The starting design is a nanobody for which no convincing docked position is predicted on its target, a STAS domain-containing protein from Microbispora. Every structure and outcome here reflects a computational model's view of the interface, not a laboratory measurement.

Target sequence: MRLVNPAGGHCGVLYTDTYLSVRWSPADSSVIIEGEVDVSNSAALATALAEARSEGSEITVDTAALRFIDLAGLRALLAPASPAAGDAVRLRNVPPYLRRLLEMLDE

Starting nanobody: EVQLVESGGGLVQPGGSLTLSCAASGFTSDIIRMAWYRQAPGKKRELVAYISSSGNASYMKSVKGRFTISRDNAKNSVYLQMNSLRAEDTAVYYCAAEDLYAEEPYWGQGTLVTVSS

A model of the two together, with the target as the first chain:
Amino acid sequence: MRLVNPAGGHCGVLYTDTYLSVRWSPADSSVIIEGEVDVSNSAALATALAEARSEGSEITVDTAALRFIDLAGLRALLAPASPAAGDAVRLRNVPPYLRRLLEMLDE
Amino acid sequence: EVQLVESGGGLVQPGGSLTLSCAASGFTSDIIRMAWYRQAPGKKRELVAYISSSGNASYMKSVKGRFTISRDNAKNSVYLQMNSLRAEDTAVYYCAAEDLYAEEPYWGQGTLVTVSS
Repeated sequence: MRLVNPAGGHCGVLYTDTYLSVRWSPADSSVIIEGEVDVSNSAALATALAEARSEGSEITVDTAALRFIDLAGLRALLAPASPAAGDAVRLRNVPPYLRRLLEMLDE
Repeated sequence: EVQLVESGGGLVQPGGSLTLSCAASGFTSDIIRMAWYRQAPGKKRELVAYISSSGNASYMKSVKGRFTISRDNAKNSVYLQMNSLRAEDTAVYYCAAEDLYAEEPYWGQGTLVTVSS
């Protein structure tokens, strides 16, 4: 059930499916990702993040409850919303497995 | 205590197939994924494939299309089907269980796979 415009800060749901919840937290000015990202929902994740960035130059993404992400999903998570934005997504509460995956994308 | 026991390693010819199994016990609800790693002599241990509790899998480029990871949550077991094996797949293969909170995976003892004519 989608209820609210994310910029309005009310409900905050940006995307949901059986495996993945992406929501905006106005209190933390951050996107909270919960569950599993794979090829079936990575494009939707990218769209949700682009919507969350519509007013600002950078966003913070809380990954504490991100239980699984494949490499394509991780590229979608880190991609800038537009070339003009220039800023990387800031990740918060990164679990150890995700840190290991970030190293693999690297650099 | 989390315990992981690998089996199924052995000697196989190039182009052959092998199935590795990993039986897990002592799991808590915080174990969020299972993985296979491998380590060839003189090389760093590298991730091969991983799978979530819901069955979503991901593969490193070198094995994609040849290896399949699968999981039986009722048996707390994970499997690696290895097809079209090559000499460079020779390694000790380790089962790993990953916890959101722990800095390191829980590791099995390893099982040796040798691909040689």

Residues are numbered sequentially along each chain, not by an antibody scheme. Each trial is compared with the working design, the best so far.

Q: What does R33M, in the binder's CDR1, do to the starting design?

A: Predicted affinity increases sharply. The nanobody now takes a defined position, with M33 against the target's F68 and Y97. These aromatic rings probably suit a flexible, nonpolar methionine better than a charged arginine. R33M enters the working design.

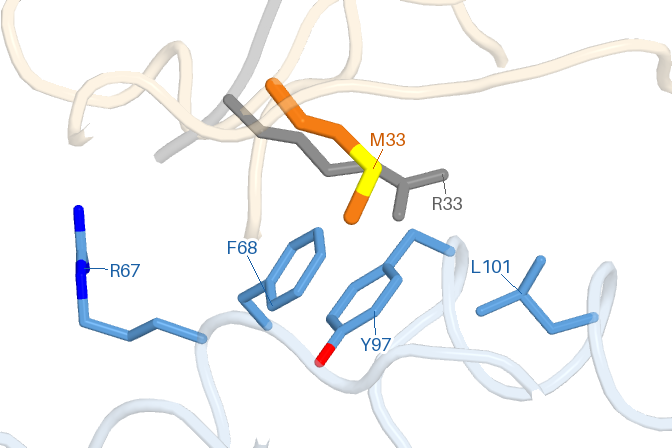
R33M near target R67, F68, Y97 and L101, with the old side chain gray, the new one orange and target residues blue. Here and below, any dashes link polar atoms that lie close in one sampled model; only those that persist from model to model count as bonds in the text.

Q: What if that position becomes aromatic, with M33F?

A: The ranking hardly moves. Phenylalanine meets the same target residues, F68 and Y97, suggesting that the patch accepts more than one hydrophobic shape. M33 stays.

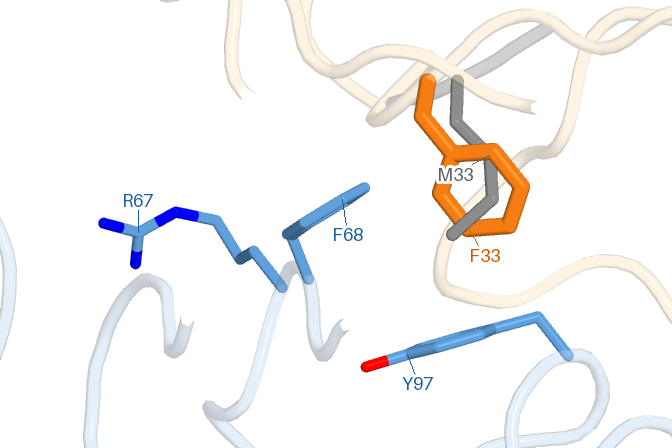
M33F beside target R67, F68 and Y97.

Q: How does L100P, in CDR3, fare?

A: It ranks lower. Leucine rests against the target's R67, P95 and Y97, whereas proline finds no lasting partner. Binder I32 also loses target Y97, and binder E103 loses its salt bridge to target R99, so proline may reshape the loop. L100 is kept.

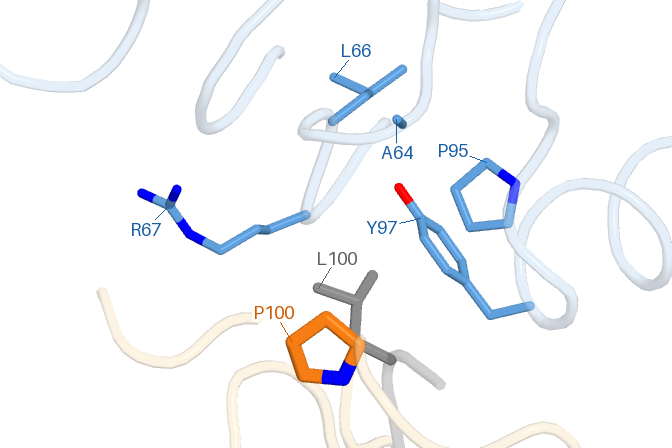
L100P with target R67, P95 and Y97.

Q: What comes of combining M33E, Y59W in CDR2 and Y101L in CDR3?

A: Predicted affinity decreases steeply, and no reliable placement remains. In the working design, Y59 only grazes target L71, and Y101 only grazes target P96. A charge replacing M33 against the target's aromatic patch is a plausible cause, but the three substitutions are not separated. None is kept.

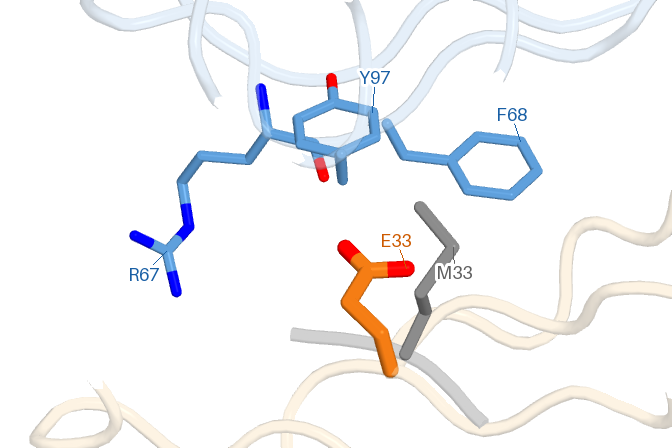
M33E laid onto the earlier pose, near target R67, F68 and Y97.

Q: What is the effect of N56R in CDR2?

A: It is predicted to improve binding. Asparagine hydrogen-bonds to the target's E36 and D38. Arginine forms salt bridges with both, keeps the contact with target F68 and reaches target Y19. A long, positive side chain seems well matched to this acidic patch. Nearby, binder M60 gains contact with target L71, while binder Y50 loses its hydrogen bond to that residue's backbone. N56R joins R33M.

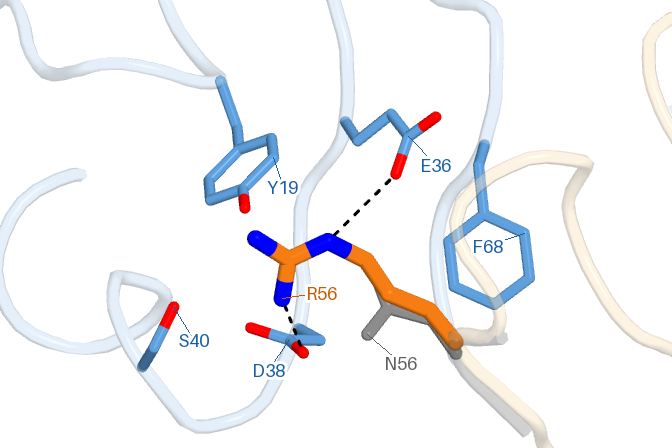
N56R among target Y19, E36, D38 and F68.

Q: How do M33D and the CDR2 substitutions S52A and S54V fare together?

A: The variant ranks far lower, with no dependable pose. Aspartate puts a charge where methionine meets the target's rings, and the other two substitutions remove hydroxyls that hydrogen-bond to target E36. Any of these could contribute, and all are dropped.

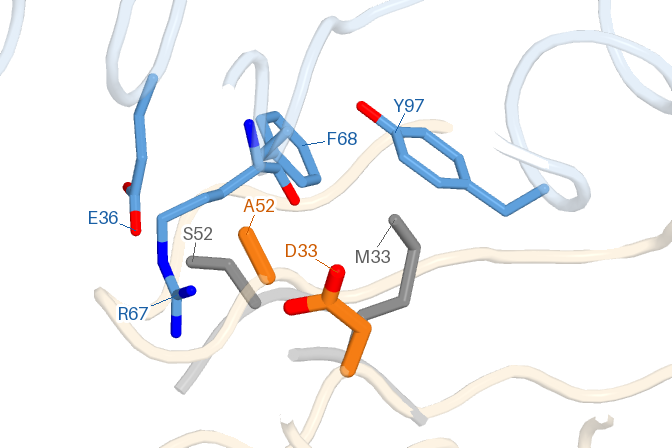
M33D and S52A laid onto the earlier pose, with target E36, R67, F68 and Y97.

Q: What about S54G, R56K and L100I?

A: This set is expected to hurt. Lysine keeps the salt bridge to target D38 but not to E36, which also loses its hydrogen bonds from binder positions 52 and 54. Isoleucine retains target P95 and Y97 and adds R67, and binder Y50 regains its bond to target L71. The weaker hold on E36 is a reasonable explanation, though no substitution is isolated. The working design stands.

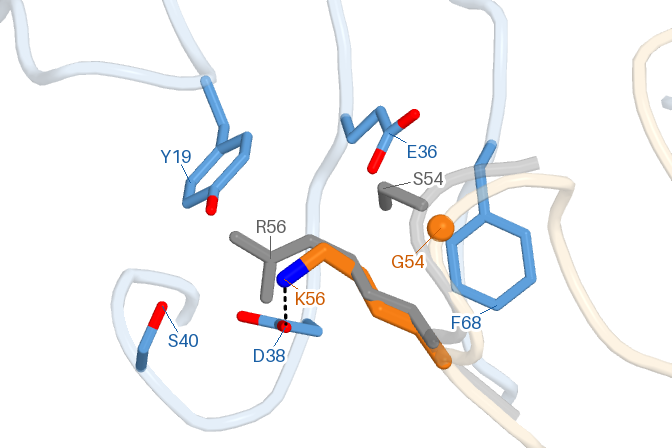
R56K and S54G near target Y19, E36, D38 and F68.

Q: Does T28I, in CDR1, change the prediction?

A: Predicted affinity is about the same. Neither side chain makes a persistent contact with the target. Elsewhere, binder L100 gains target R67 while binder M60 loses target L71. T28I is not adopted from this trial.

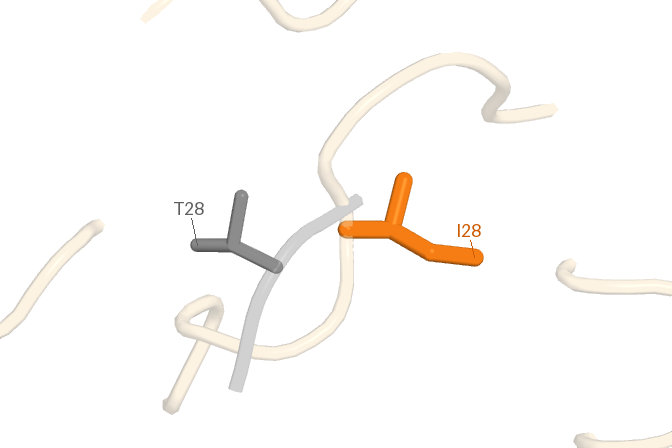
T28I, with no target residue close enough to draw.

Q: What happens with R56F, its CDR2 neighbour S58I, and L100Y?

A: They are predicted to impair binding severely, and the nanobody has no settled position. Phenylalanine cannot replace the salt bridges to target E36 and D38. Isoleucine adds bulk where serine lies against target D70 and bonds to the L71 backbone, and tyrosine enlarges the side chain facing target P95 and Y97. Their separate effects are unknown, and none is retained.

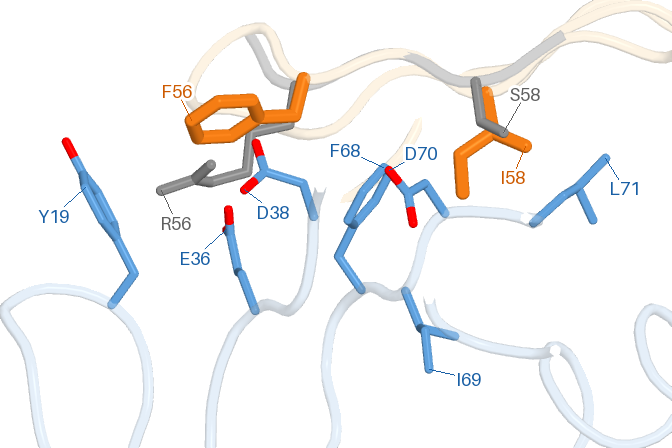
R56F and S58I laid onto the earlier pose, with target E36, D38, D70 and L71.

Q: What does S58A do alone?

A: It ranks about level with the working design. Alanine still touches target D70 but gives up the hydrogen bond to the target's L71 backbone, so that bond appears dispensable. S58 remains.

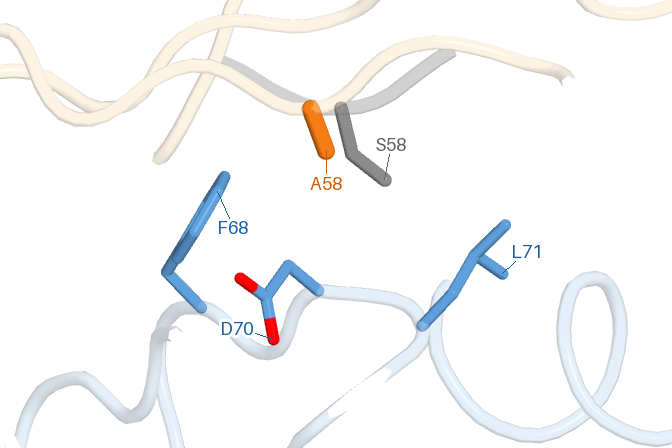
S58A beside target F68, D70 and L71.

Q: And S58A together with R56S and L100P?

A: Predicted affinity decreases greatly. S56 hydrogen-bonds to target D38, but both salt bridges and the reach to target Y19 are gone. P100 merely brushes target P96 instead of lying against P95 and Y97. Since S58A alone is neutral and L100P alone ranks lower, the losses at 56 and 100 probably add up. The set is discarded.

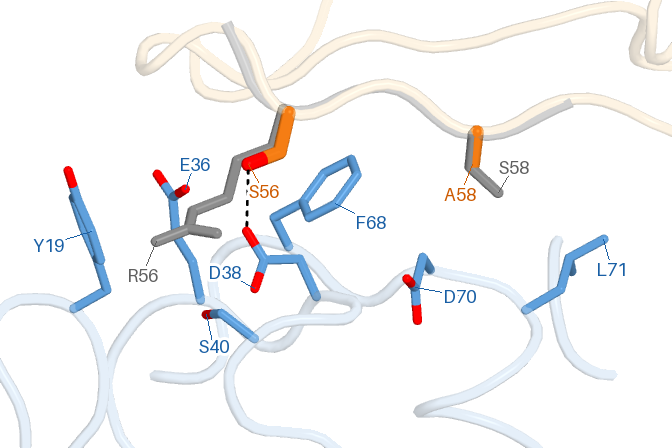
R56S and S58A with target Y19, E36, D38, D70 and L71.

Q: How does the design respond to L100W?

A: It ranks far lower. Tryptophan sits against the target's A65 and R67 in place of P95 and Y97, and binder M33 loses target F68. The large ring system apparently cannot fit where leucine does, so hydrophobicity alone seems insufficient. Leucine stays.

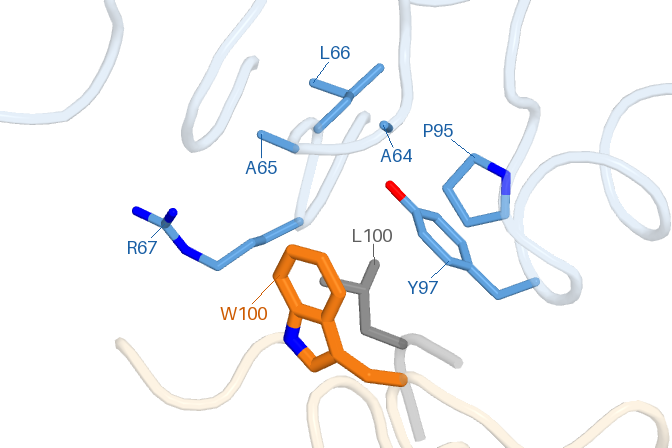
L100W near target A65, R67, P95 and Y97.

Q: What follows from S53N in CDR2?

A: The prediction is essentially unchanged. Serine only skims target E36, and asparagine has no consistent contact, so little seems to be at stake. The working design is left as it is.

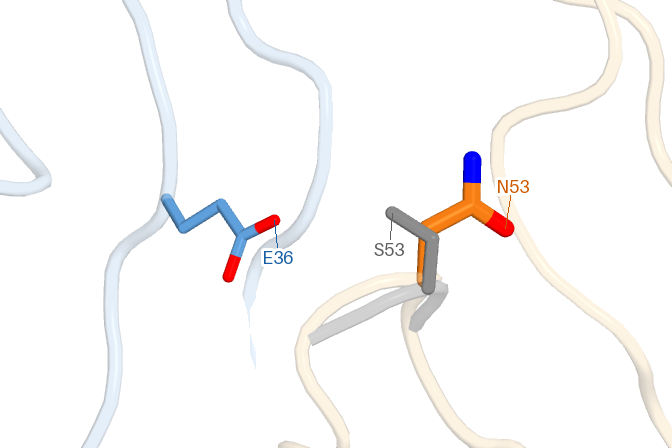
S53N near target E36.

Q: What does swapping isomers with I32L, in CDR1, do?

A: It is expected to hurt. Both side chains lie against the target's R67 and Y97, so the contacts do not explain the drop. Isoleucine's branching next to the backbone may suit the loop better. I32 is kept.

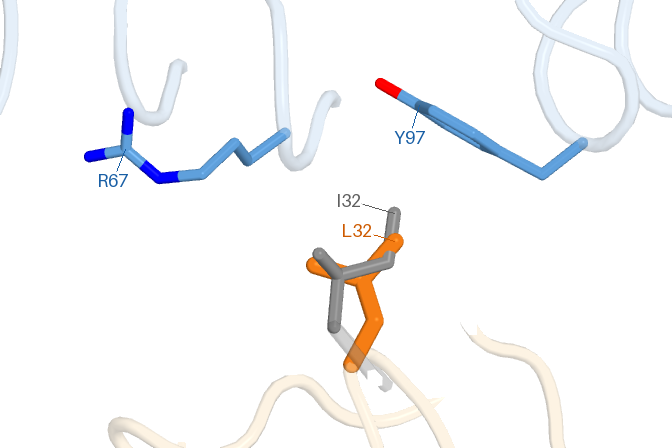
I32L beside target R67 and Y97.

Q: What if T28I and S53N are combined with D99T in CDR3?

A: Predicted affinity increases. I28 stays clear of the target, and N53 only brushes target E36. T99 lightly touches target Y97, where aspartate has no stable contact, and binder L100 trades target Y97 for R67 while keeping P95. The first two substitutions are neutral singly, which points toward D99T, perhaps through removal of a charge near the aromatic patch. It is not tested alone, however, so a joint effect is possible. All three are carried forward.

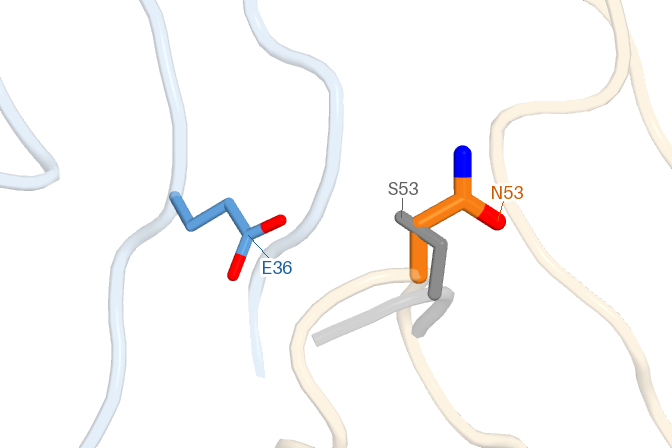
S53N in the combined variant, near target E36.

Q: How do I51V in CDR2, S58R and L100W fare as a set?

A: They rank far lower, and no trustworthy pose emerges. I51 has only a glancing contact with target F68, while arginine may crowd the site by target D70 and L71. L100W, which replaces the leucine against target R67 and P95, is already predicted to be very harmful alone and could account for the result. None is kept.

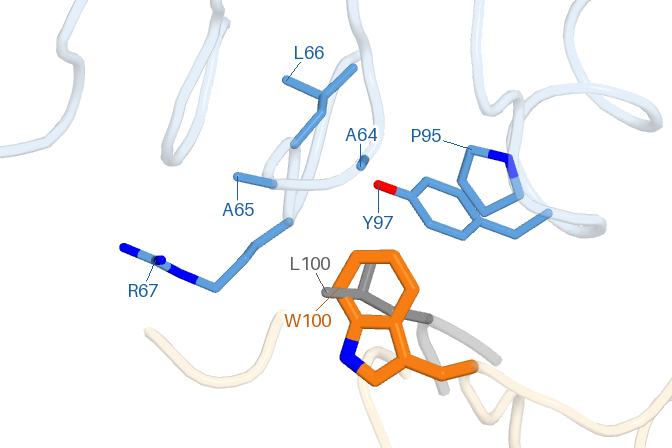
L100W laid onto the earlier pose, with target A65, R67, P95 and Y97.

The best design overall carries T28I, R33M, S53N, N56R and D99T. It ranks far higher than the start and has a confidently predicted interface.

Final nanobody: EVQLVESGGGLVQPGGSLTLSCAASGFISDIIMMAWYRQAPGKKRELVAYISNSGRASYMKSVKGRFTISRDNAKNSVYLQMNSLRAEDTAVYYCAAETLYAEEPYWGQGTLVTVSS

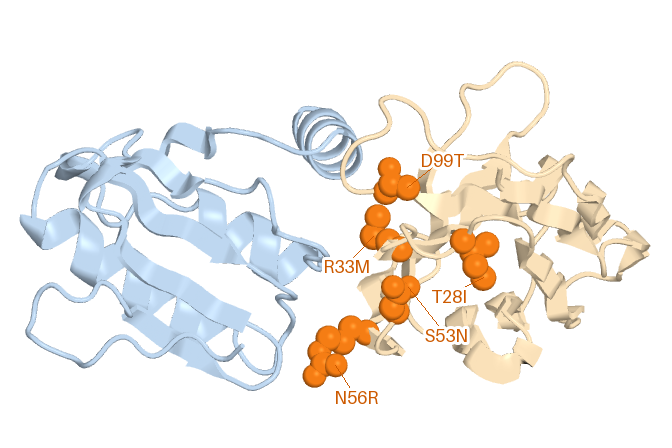
The final complex, with the target pale blue, the binder pale orange and side chains that differ from the start as orange spheres.

Against this target, the predictions favor a hydrophobic centre flanked by complementary charges. In the centre, they prefer methionine or phenylalanine at binder position 33 against target F68 and Y97, isoleucine at 32, and leucine at 100 against target R67 and P95. At the target's acidic E36 and D38, they favor arginine at binder position 56, which in the final model touches both and forms a salt bridge with D38, while binder S52 and S54 hydrogen-bond to E36.

Other modelled contacts are untested by substitution. Binder E98 and E103 pair with target R100 and R99 respectively, and binder L47, Y50 and M60 together cover target F68, L71, L101 and M104.

Binder positions 28 and 53 tolerate the changes tried, 58 accepts serine or alanine, and threonine at 99 belongs to the best combination. The predictions argue against proline or tryptophan at 100 and leucine at 32. On the less direct evidence of combined substitutions, they also discourage an acidic residue at 33, a bulky one at 58 and the loss of arginine at 56.